The starting design is an antibody Fv modelled against CbpM, a chaperone modulator from Gammaproteobacteria. Structures and outcomes here are computed rather than measured, with each change judged by how a structure prediction model rates the interface.

Target sequence: MANPNLEQLSGLLLDHAQTLSLAELCRCCAIPAEQVLIMVEQGIIEPQETRITTSRWVFASPQILRLKAAMRLQHDLGINIAGAALALDLLDEVKQLRQQLKAYQRRLDTIEAHE

Starting design: VH: QVQLQESGPGLVKPSETLSLTCTVSGGSVSDVAYYWGWIRQPPGKGLEWIGSIDYSGSTKYNPSLKSRVTISVDTSKNQFSLKMNSMTAADTAVYYCARIDVYATRRGRIRYHFVFEYWGQGTLVTVSS VL: QSALTQPPSVSGAPGQRVAISCTGSSANIGAGNVVHWYQQLPRTAPKLLIYGNSYRASGVPDRFSGSQSGTSASLVITGLQPEDEADYFCQSNDDFLRAGVFGTGTKVTVL

The predicted pose of the binder on its target:
């Protein structure tokens, strides 16, 4: 079941390229601040500056998108936060490898076009 | 700017229950970023943390006081409260409420620490027969 | 209940430097927990002065500085002013109690 606040958060990020505070993130995602703190501990998301009071934390668009992905993994697969963290690390690696493959393919296409 | 004000009786008889209320203005007890705490200071002595509550009603208490302390929050009045049972002369102190922020450190692992950011003026509670 | 140990008093003449120590244990400062400092002017509530060992709260002059090493922390006031006469308390978290702990307090007297 999709979380309506995740859909609203996605729209906000795409339309405005905003940062969100801890309070705004909790409100938009309908999650407790404790859960956001746990996700920061697990390395799922990271504020722009960590070594300040958490009331001053802001999260940029990439981090907010990762929060959305972590929540979807937990909801859709029924896995815990640690499982979502592992899954996101693996998905990052897959994304990196796919980007490398696309770069190599473009390079090959350029070589073939000059031949 | 947030302001906090304690209210309640200044005199409590031994064995009775202390009941204090902290009224918050310029901010909200519903703010998820903060905890709301009670601290006391016996005359001429140091500060002792009593406990805290967050927006959801989740509490933490000083283990030495936990058996007789209850902290609650009333979001409709923008207030939080302290009840302390079985008062004795040793509980005579100035009682402060405070807004608590959380400071994060990263030394391998992330650790979270209370910072008592804004304090009320304090209210003296005397326990006397 | 544990408390952080501070000297009961320190004094200095205007313009001079005073330092206040805050000594803890392996359960608090020695565990790597940061130290915060509060100023309590006569007959007033405490006010946050330094947080996270060394960061000044808003409006706090540069003459106030903090540091931490091992199981101890220090607050230094340079260029001592008459208005700095107050009680100063350190505070950290205690891993065993999972709670905030305050220091015993230091009265700063300006001569």
């Amino acid at each position: 079941m999709a979380n309506p606040n995740l859909e609203q958060l996605s729209g906000l990020l795409l339309d405005h390229a905003q940062t969100l505070s801890l309070a705004e993130l909790c409100r938009c995602c309908a999650i407790p601040a404790e859960q956001v703190l746990i996700m920061v501990e697990q390395g799922i998301i990271e504020p722009q500056e960590t070594r300040i009071t958490t009331s001053r934390w802001v999260f940029a668009s990439p981090q907010i998108l990762r929060l959305k992905a972590a929540m979807r993994l937990q909801h859709d697969l029924g896995i815990n936060i640690a499982g979502a963290a592992l899954a996101l690390d693996l998905l990052d690696e897959v994304k990196q490898l796919r980007q490398q493959l696309k770069a190599y393919q473009r390079r090959l296409d350029t070589i073939e076009a000059h031949e | 700017q947030v302001q906090l004000q304690e209210s309640g009786p200044g005199l409590v008889k031994p064995s009775e229950t202390l009941s204090l209320t902290c009224t918050v203005s310029g901010g909200s007890v519903s703010d998820v970023a903060y905890y709301w705490g009670w601290i006391r200071q016996p005359p001429g002595k140091g500060l002792e943390w009593i406990g805290s509550i967050d927006y959801s009603g989740s509490t933490k208490y000083n283990p030495s006081l936990k058996s007789r302390v209850t902290i609650s929050v009333d979001t409709s009045k923008n207030q939080f409260s302290l009840k302390m049972n079985s008062m004795t002369a040793a509980d005579t102190a100035v009682y402060y409420c405070a807004r608590i922020d959380v400071y994060a450190t990263r030394r391998g692992r992330i650790r979270y620490h209370f910072v008592f950011e804004y304090w009320g003026q304090g209210t003296l509670v005397t326990v006397s027969s | 209940q544990s408390a952080l140990t501070q000297p009961p008093s320190v004094s200095g003449a205007p313009g001079q430097r005073v330092a206040i120590s805050c000594t803890g244990s392996s359960a608090n400062i020695g565990a790597g927990n940061v130290v915060h400092w509060y100023q309590q002017l006569p007959r007033t509530a405490p006010k946050l002065l330094i947080y996270g060992n060394s960061y000044r709260a808003s409006g706090v002059p540069d003459r106030f500085s903090g540091s931490q090493s091992g199981t101890s922390a220090s607050l230094v006031i340079t260029g001592l002013q008459p208005e700095d006469e107050a009680d100063y308390f350190c505070q950290s978290n205690d891993d065993f109690l999972r709670a905030g702990v305050f220091g015993t307090g230091t009265k700063v007297t300006v001569l």

Numbering runs sequentially along each chain. Heavy-chain CDR-H3 makes most of the contacts, lying along the target's R51–W57 stretch and reaching the helix carrying L37, V40 and E41. CDR-H1 rests on the target's A23, C26, A33 and S55, while light-chain Y51 hydrogen-bonds to its R56.

The first mutant is heavy-chain D31Y/Y103D. D31 grazes the target's A23, while Y103 lies against its R51, I52 and T53. The predicted effect is negative, and the model cannot place the binder reliably. Losing the ring's packing may matter, but either substitution could be responsible.

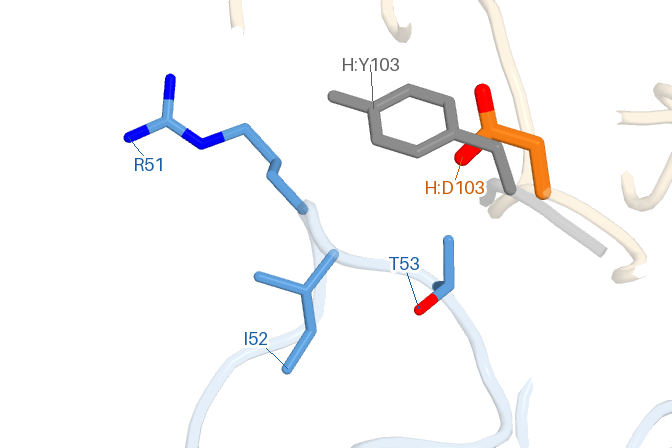
Heavy-chain Y103D overlaid on the earlier pose beside target R51, I52 and T53, with the old side chain gray, the new one orange and target residues blue. These views use one predicted model apiece and draw its polar contacts as dashes; only those that persist from model to model count as bonds in the text.

Heavy-chain I110M replaces a side chain that touches the target's V40 and E41. The ranking is essentially unchanged. Methionine keeps both contacts, suggesting that either hydrophobic shape fits, and isoleucine stays.

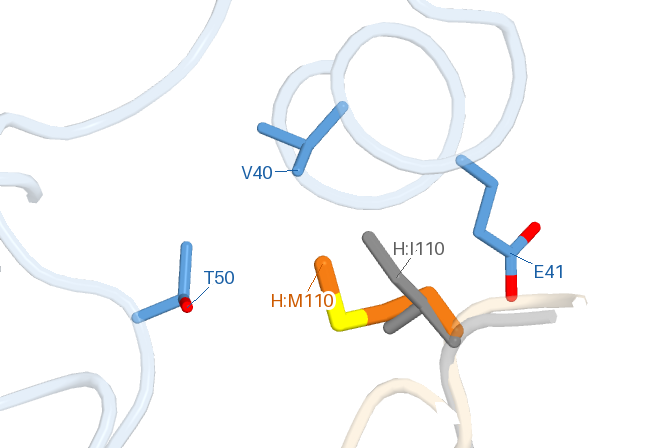
Heavy-chain I110M with target V40, E41 and T50.

Heavy-chain Y103K swaps the ring lying along the target's R51–T53 for a flexible, charged chain. The modelled interface improves, and the substitution is kept. Lysine touches only the target's I52, but heavy-chain A104 gains a backbone-to-backbone hydrogen bond with that residue, while heavy-chain D101 loses its hold on the target's T53. A slimmer side chain may let the two backbones pair more easily.

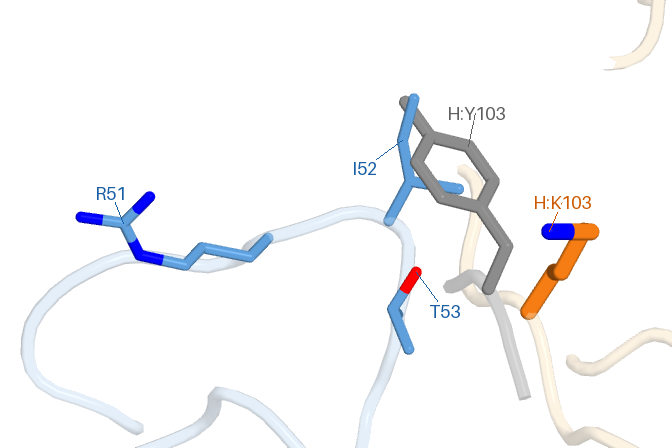
Heavy-chain Y103K with target R51, I52 and T53.

Next comes heavy-chain V102L/Y112K. V102 pairs its backbone with the target's T54. Y112 nestles against the target's L37, T54 and W57 and hydrogen-bonds to the L37 backbone. This mutant ranks far worse, with no dependable pose. A charge probably suits that largely hydrophobic patch poorly, although the larger leucine could also contribute.

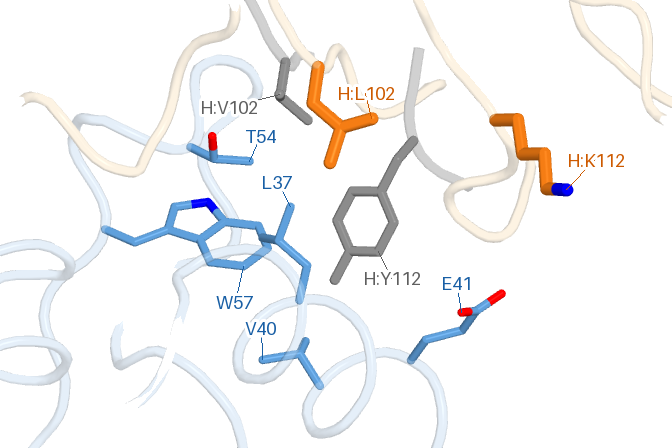
Heavy-chain V102L/Y112K overlaid on the earlier pose, with target L37, V40, E41, T54 and W57.

In heavy-chain A33S/K103Y, the outgoing residues touch the target's S55 and I52, respectively. The calculation disfavors the pair. Serine keeps the S55 contact and tyrosine again spans the target's R51–T53, but heavy-chain Y34 loses a hydrogen bond to S55. Given the earlier comparison with lysine, tyrosine is the likelier cause, despite touching more of the target.

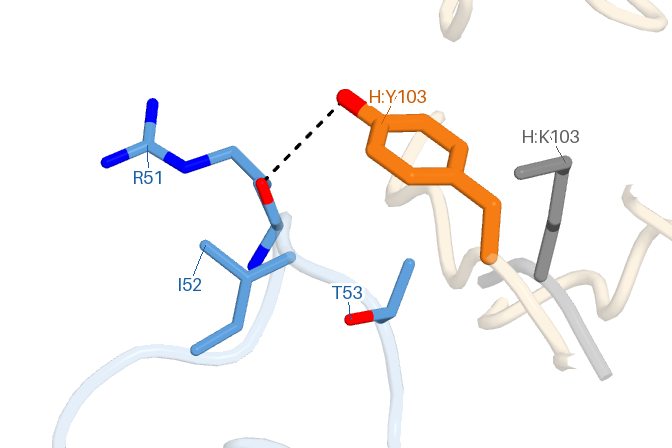
Heavy-chain K103Y with target R51, I52 and T53.

Heavy-chain I110S/Y112N puts small polar residues in place of I110, now against the target's E41 and W57, and Y112, on its L37, T54 and W57. The modelled interface deteriorates sharply, and the pose becomes uncertain. Together the substitutions probably strip too much hydrophobic cover from this patch.

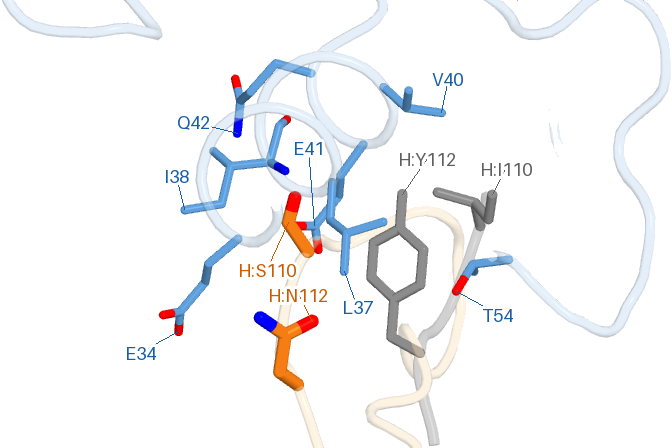
Heavy-chain I110S/Y112N overlaid on the earlier pose, with target residues including L37, V40, E41 and T54.

Light-chain G100D alters a CDR-L3 position with no consistent target contact. The predicted effect is neutral, and glycine stays. Aspartate makes no lasting contact either. Elsewhere, heavy-chain Y35 gains a hydrogen bond to the target's E34, while heavy-chain D54 comes close to that like charge.

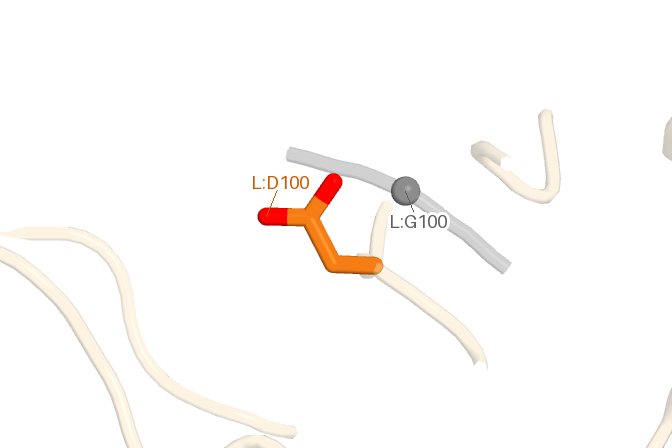
Light-chain G100D, with no target residue near enough to draw.

Heavy-chain R106L removes an arginine that forms a salt bridge with the target's E46 and a hydrogen bond with its T50. It ranks worse. Leucine can make neither interaction and finds no stable substitute, which likely explains the drop.

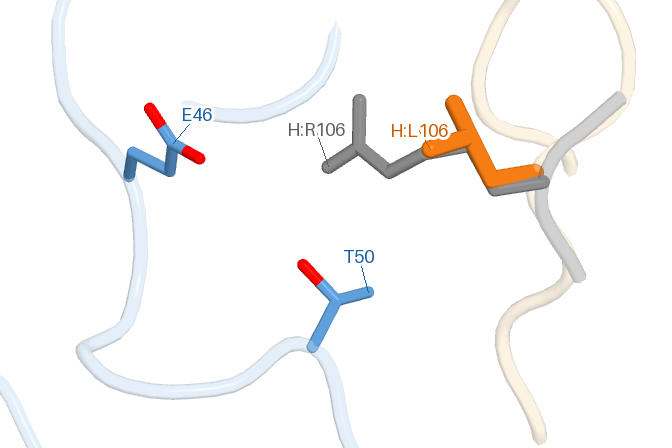
Heavy-chain R106L with target E46 and T50.

Heavy-chain D101E lengthens an acid that has no persistent contact in the best design so far. The calculation registers little difference. Glutamate only brushes the target's T53, and it is not adopted.

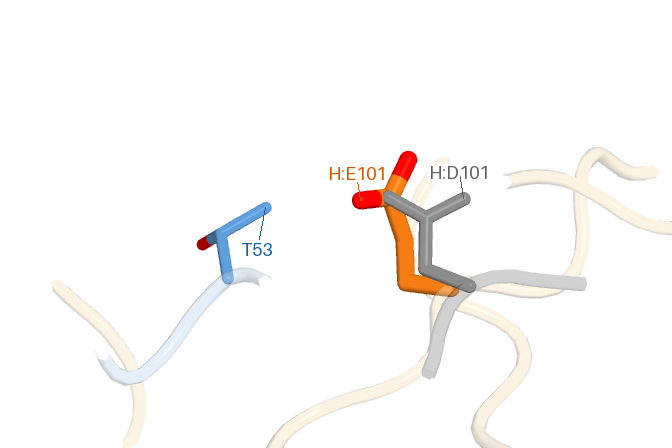
Heavy-chain D101E with target T53.

With heavy-chain A104Y, a large ring replaces the alanine that touches the target's W57 and pairs with its I52 backbone. The predicted effect is negative. Tyrosine reaches the target's L37, V40 and W57, but the pose shifts, and the backbone bonds to I52 and from heavy-chain V102 to the target's T54 disappear. The ring seems to make room for itself at the expense of that pairing.

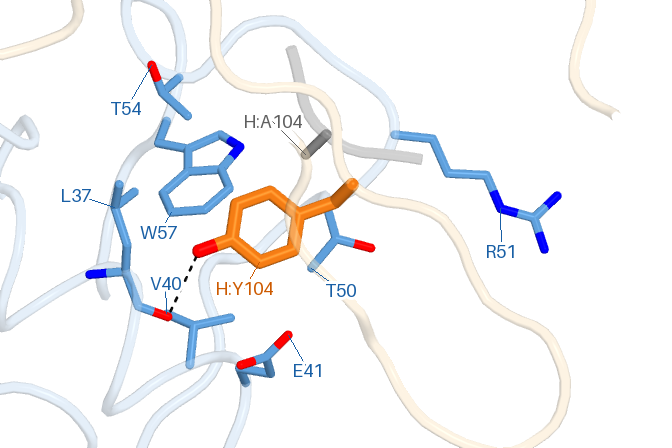
Heavy-chain A104Y with target residues including L37, V40, T54 and W57.

Heavy-chain D54N/D101E changes two aspartates, neither in steady contact with the target. This mutant ranks better and becomes the best design so far. E101 settles against the target's T53, N54 skims its E34, and heavy-chain Y35 and Y55 gain hydrogen bonds to the target's E34 and A33 backbone, respectively. Since D101E alone changed little, removing a negative charge near E34 plausibly helps, though the substitutions may work together.

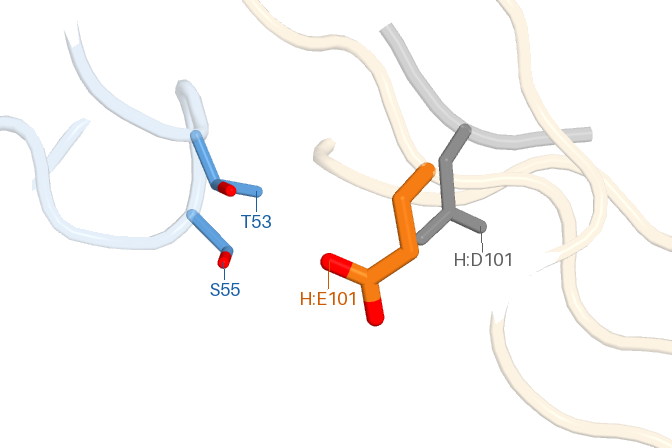
Heavy-chain D101E with target T53 and S55.

Heavy-chain A33S/K103L follows. A33 rests on the target's S55, and K103 now touches and hydrogen-bonds to its T53. The calculation favors the pair, and both are carried forward. Serine stays on S55, leucine lies against the target's I52 and T53, and heavy-chain E101 gains a hydrogen bond to S55. Leucine may offer hydrophobic contact without a ring's bulk, but neither substitution is tested alone.

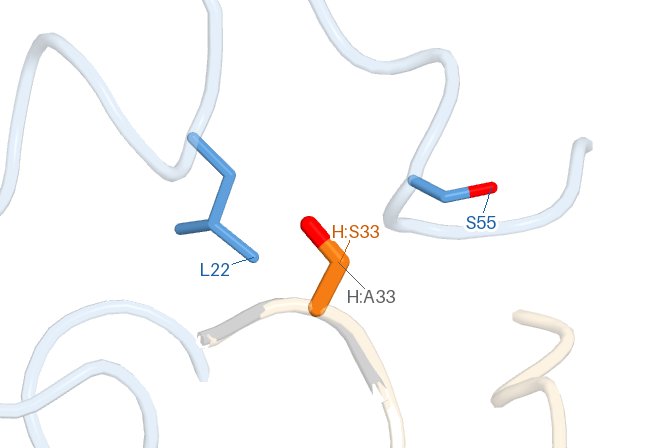
Heavy-chain A33S with target L22 and S55.

Heavy-chain L103Y/Y112L exchanges the leucine on the target's I52 and T53 with the tyrosine on its L37, E41, T54 and W57. The predicted effect is strongly negative. Y103 meets the target's R51 and I52, while L112 keeps some packing but loses T54 and the hydrogen bond to the L37 backbone. Both changes may hurt.

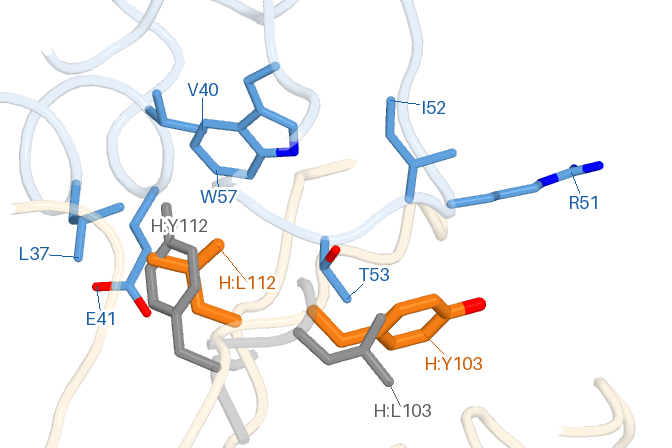
Heavy-chain L103Y/Y112L with target residues including L37, R51, I52 and W57.

In heavy-chain E101D/Y112L, the same tyrosine is replaced along with the glutamate that touches the target's T53 and bonds to its S55. The modelled interface deteriorates. Aspartate keeps T53 but loses the S55 bond, and leucine again lacks the T54 contact and L37 backbone bond. Hydrophobicity alone may not replace tyrosine's reach and hydroxyl, though the shorter acid could share the blame.

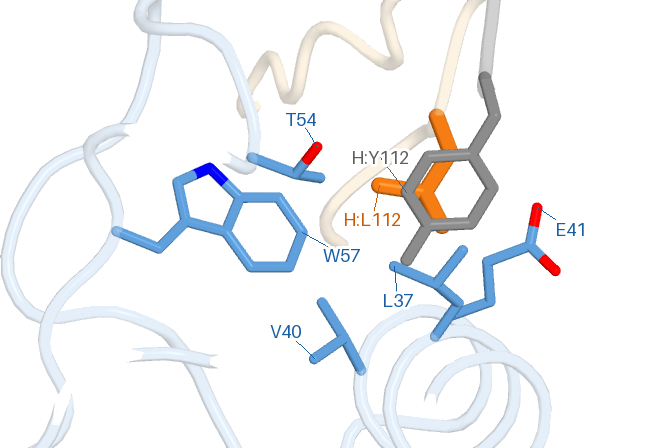
Heavy-chain Y112L with target L37, V40, E41, T54 and W57.

Light-chain L97G trims a CDR-L3 side chain that makes no regular contact with the target. It ranks about the same, as might be expected when glycine makes none either, and leucine is retained.

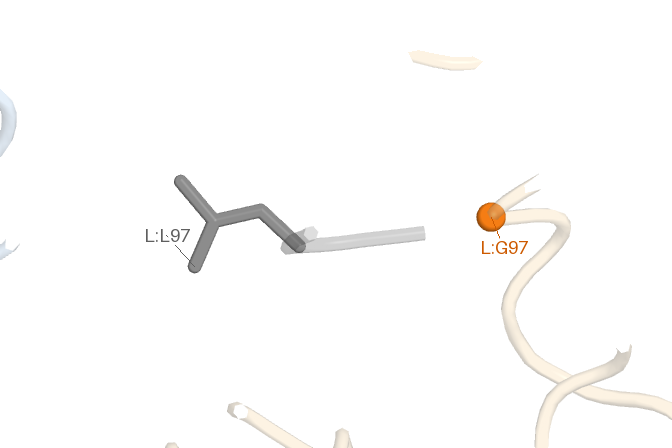
Light-chain L97G, with the earlier binder overlaid on the new pose and no target residue near enough to draw.

The best design overall carries heavy-chain A33S/D54N/D101E/Y103L. It ranks far better than the start, and its interface is predicted with confidence.

Final design: VH: QVQLQESGPGLVKPSETLSLTCTVSGGSVSDVSYYWGWIRQPPGKGLEWIGSINYSGSTKYNPSLKSRVTISVDTSKNQFSLKMNSMTAADTAVYYCARIEVLATRRGRIRYHFVFEYWGQGTLVTVSS VL: QSALTQPPSVSGAPGQRVAISCTGSSANIGAGNVVHWYQQLPRTAPKLLIYGNSYRASGVPDRFSGSQSGTSASLVITGLQPEDEADYFCQSNDDFLRAGVFGTGTKVTVL

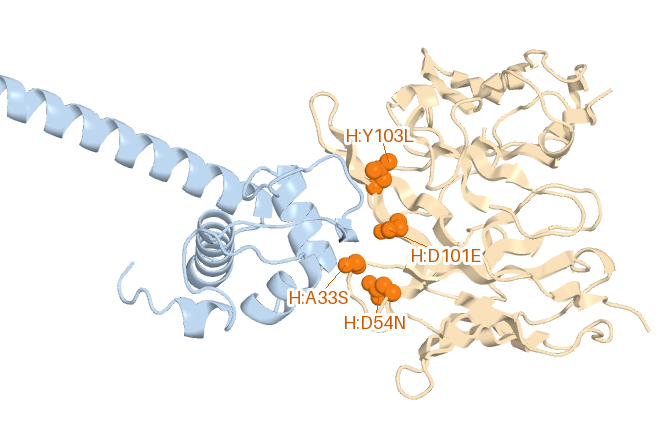
The final complex, with the target pale blue, the binder pale orange and side chains that differ from the start as orange spheres.

Against CbpM, the predictions favor a heavy-chain CDR-H3 that pairs its backbone with the target's I52 and T54, using V102 and a small residue at 104. At heavy-chain 103 they favor a non-aromatic chain, lysine or, alongside S33, leucine. They also favor heavy-chain R106 opposite the target's E46, a hydrophobic residue at 110 by the target's V40, and Y112 on the target's L37, T54 and W57, although that tyrosine is only ever replaced together with another residue. Neutral heavy-chain N54 near the target's E34 is favored in combination with E101, which reaches the target's T53 and S55.

The changes to avoid, by these calculations, are rings at heavy-chain 103 or 104, loss of the arginine at 106, and small polar or charged residues on the patch covered by 110 and 112. The light-chain CDR-L3 substitutions tried make little predicted difference.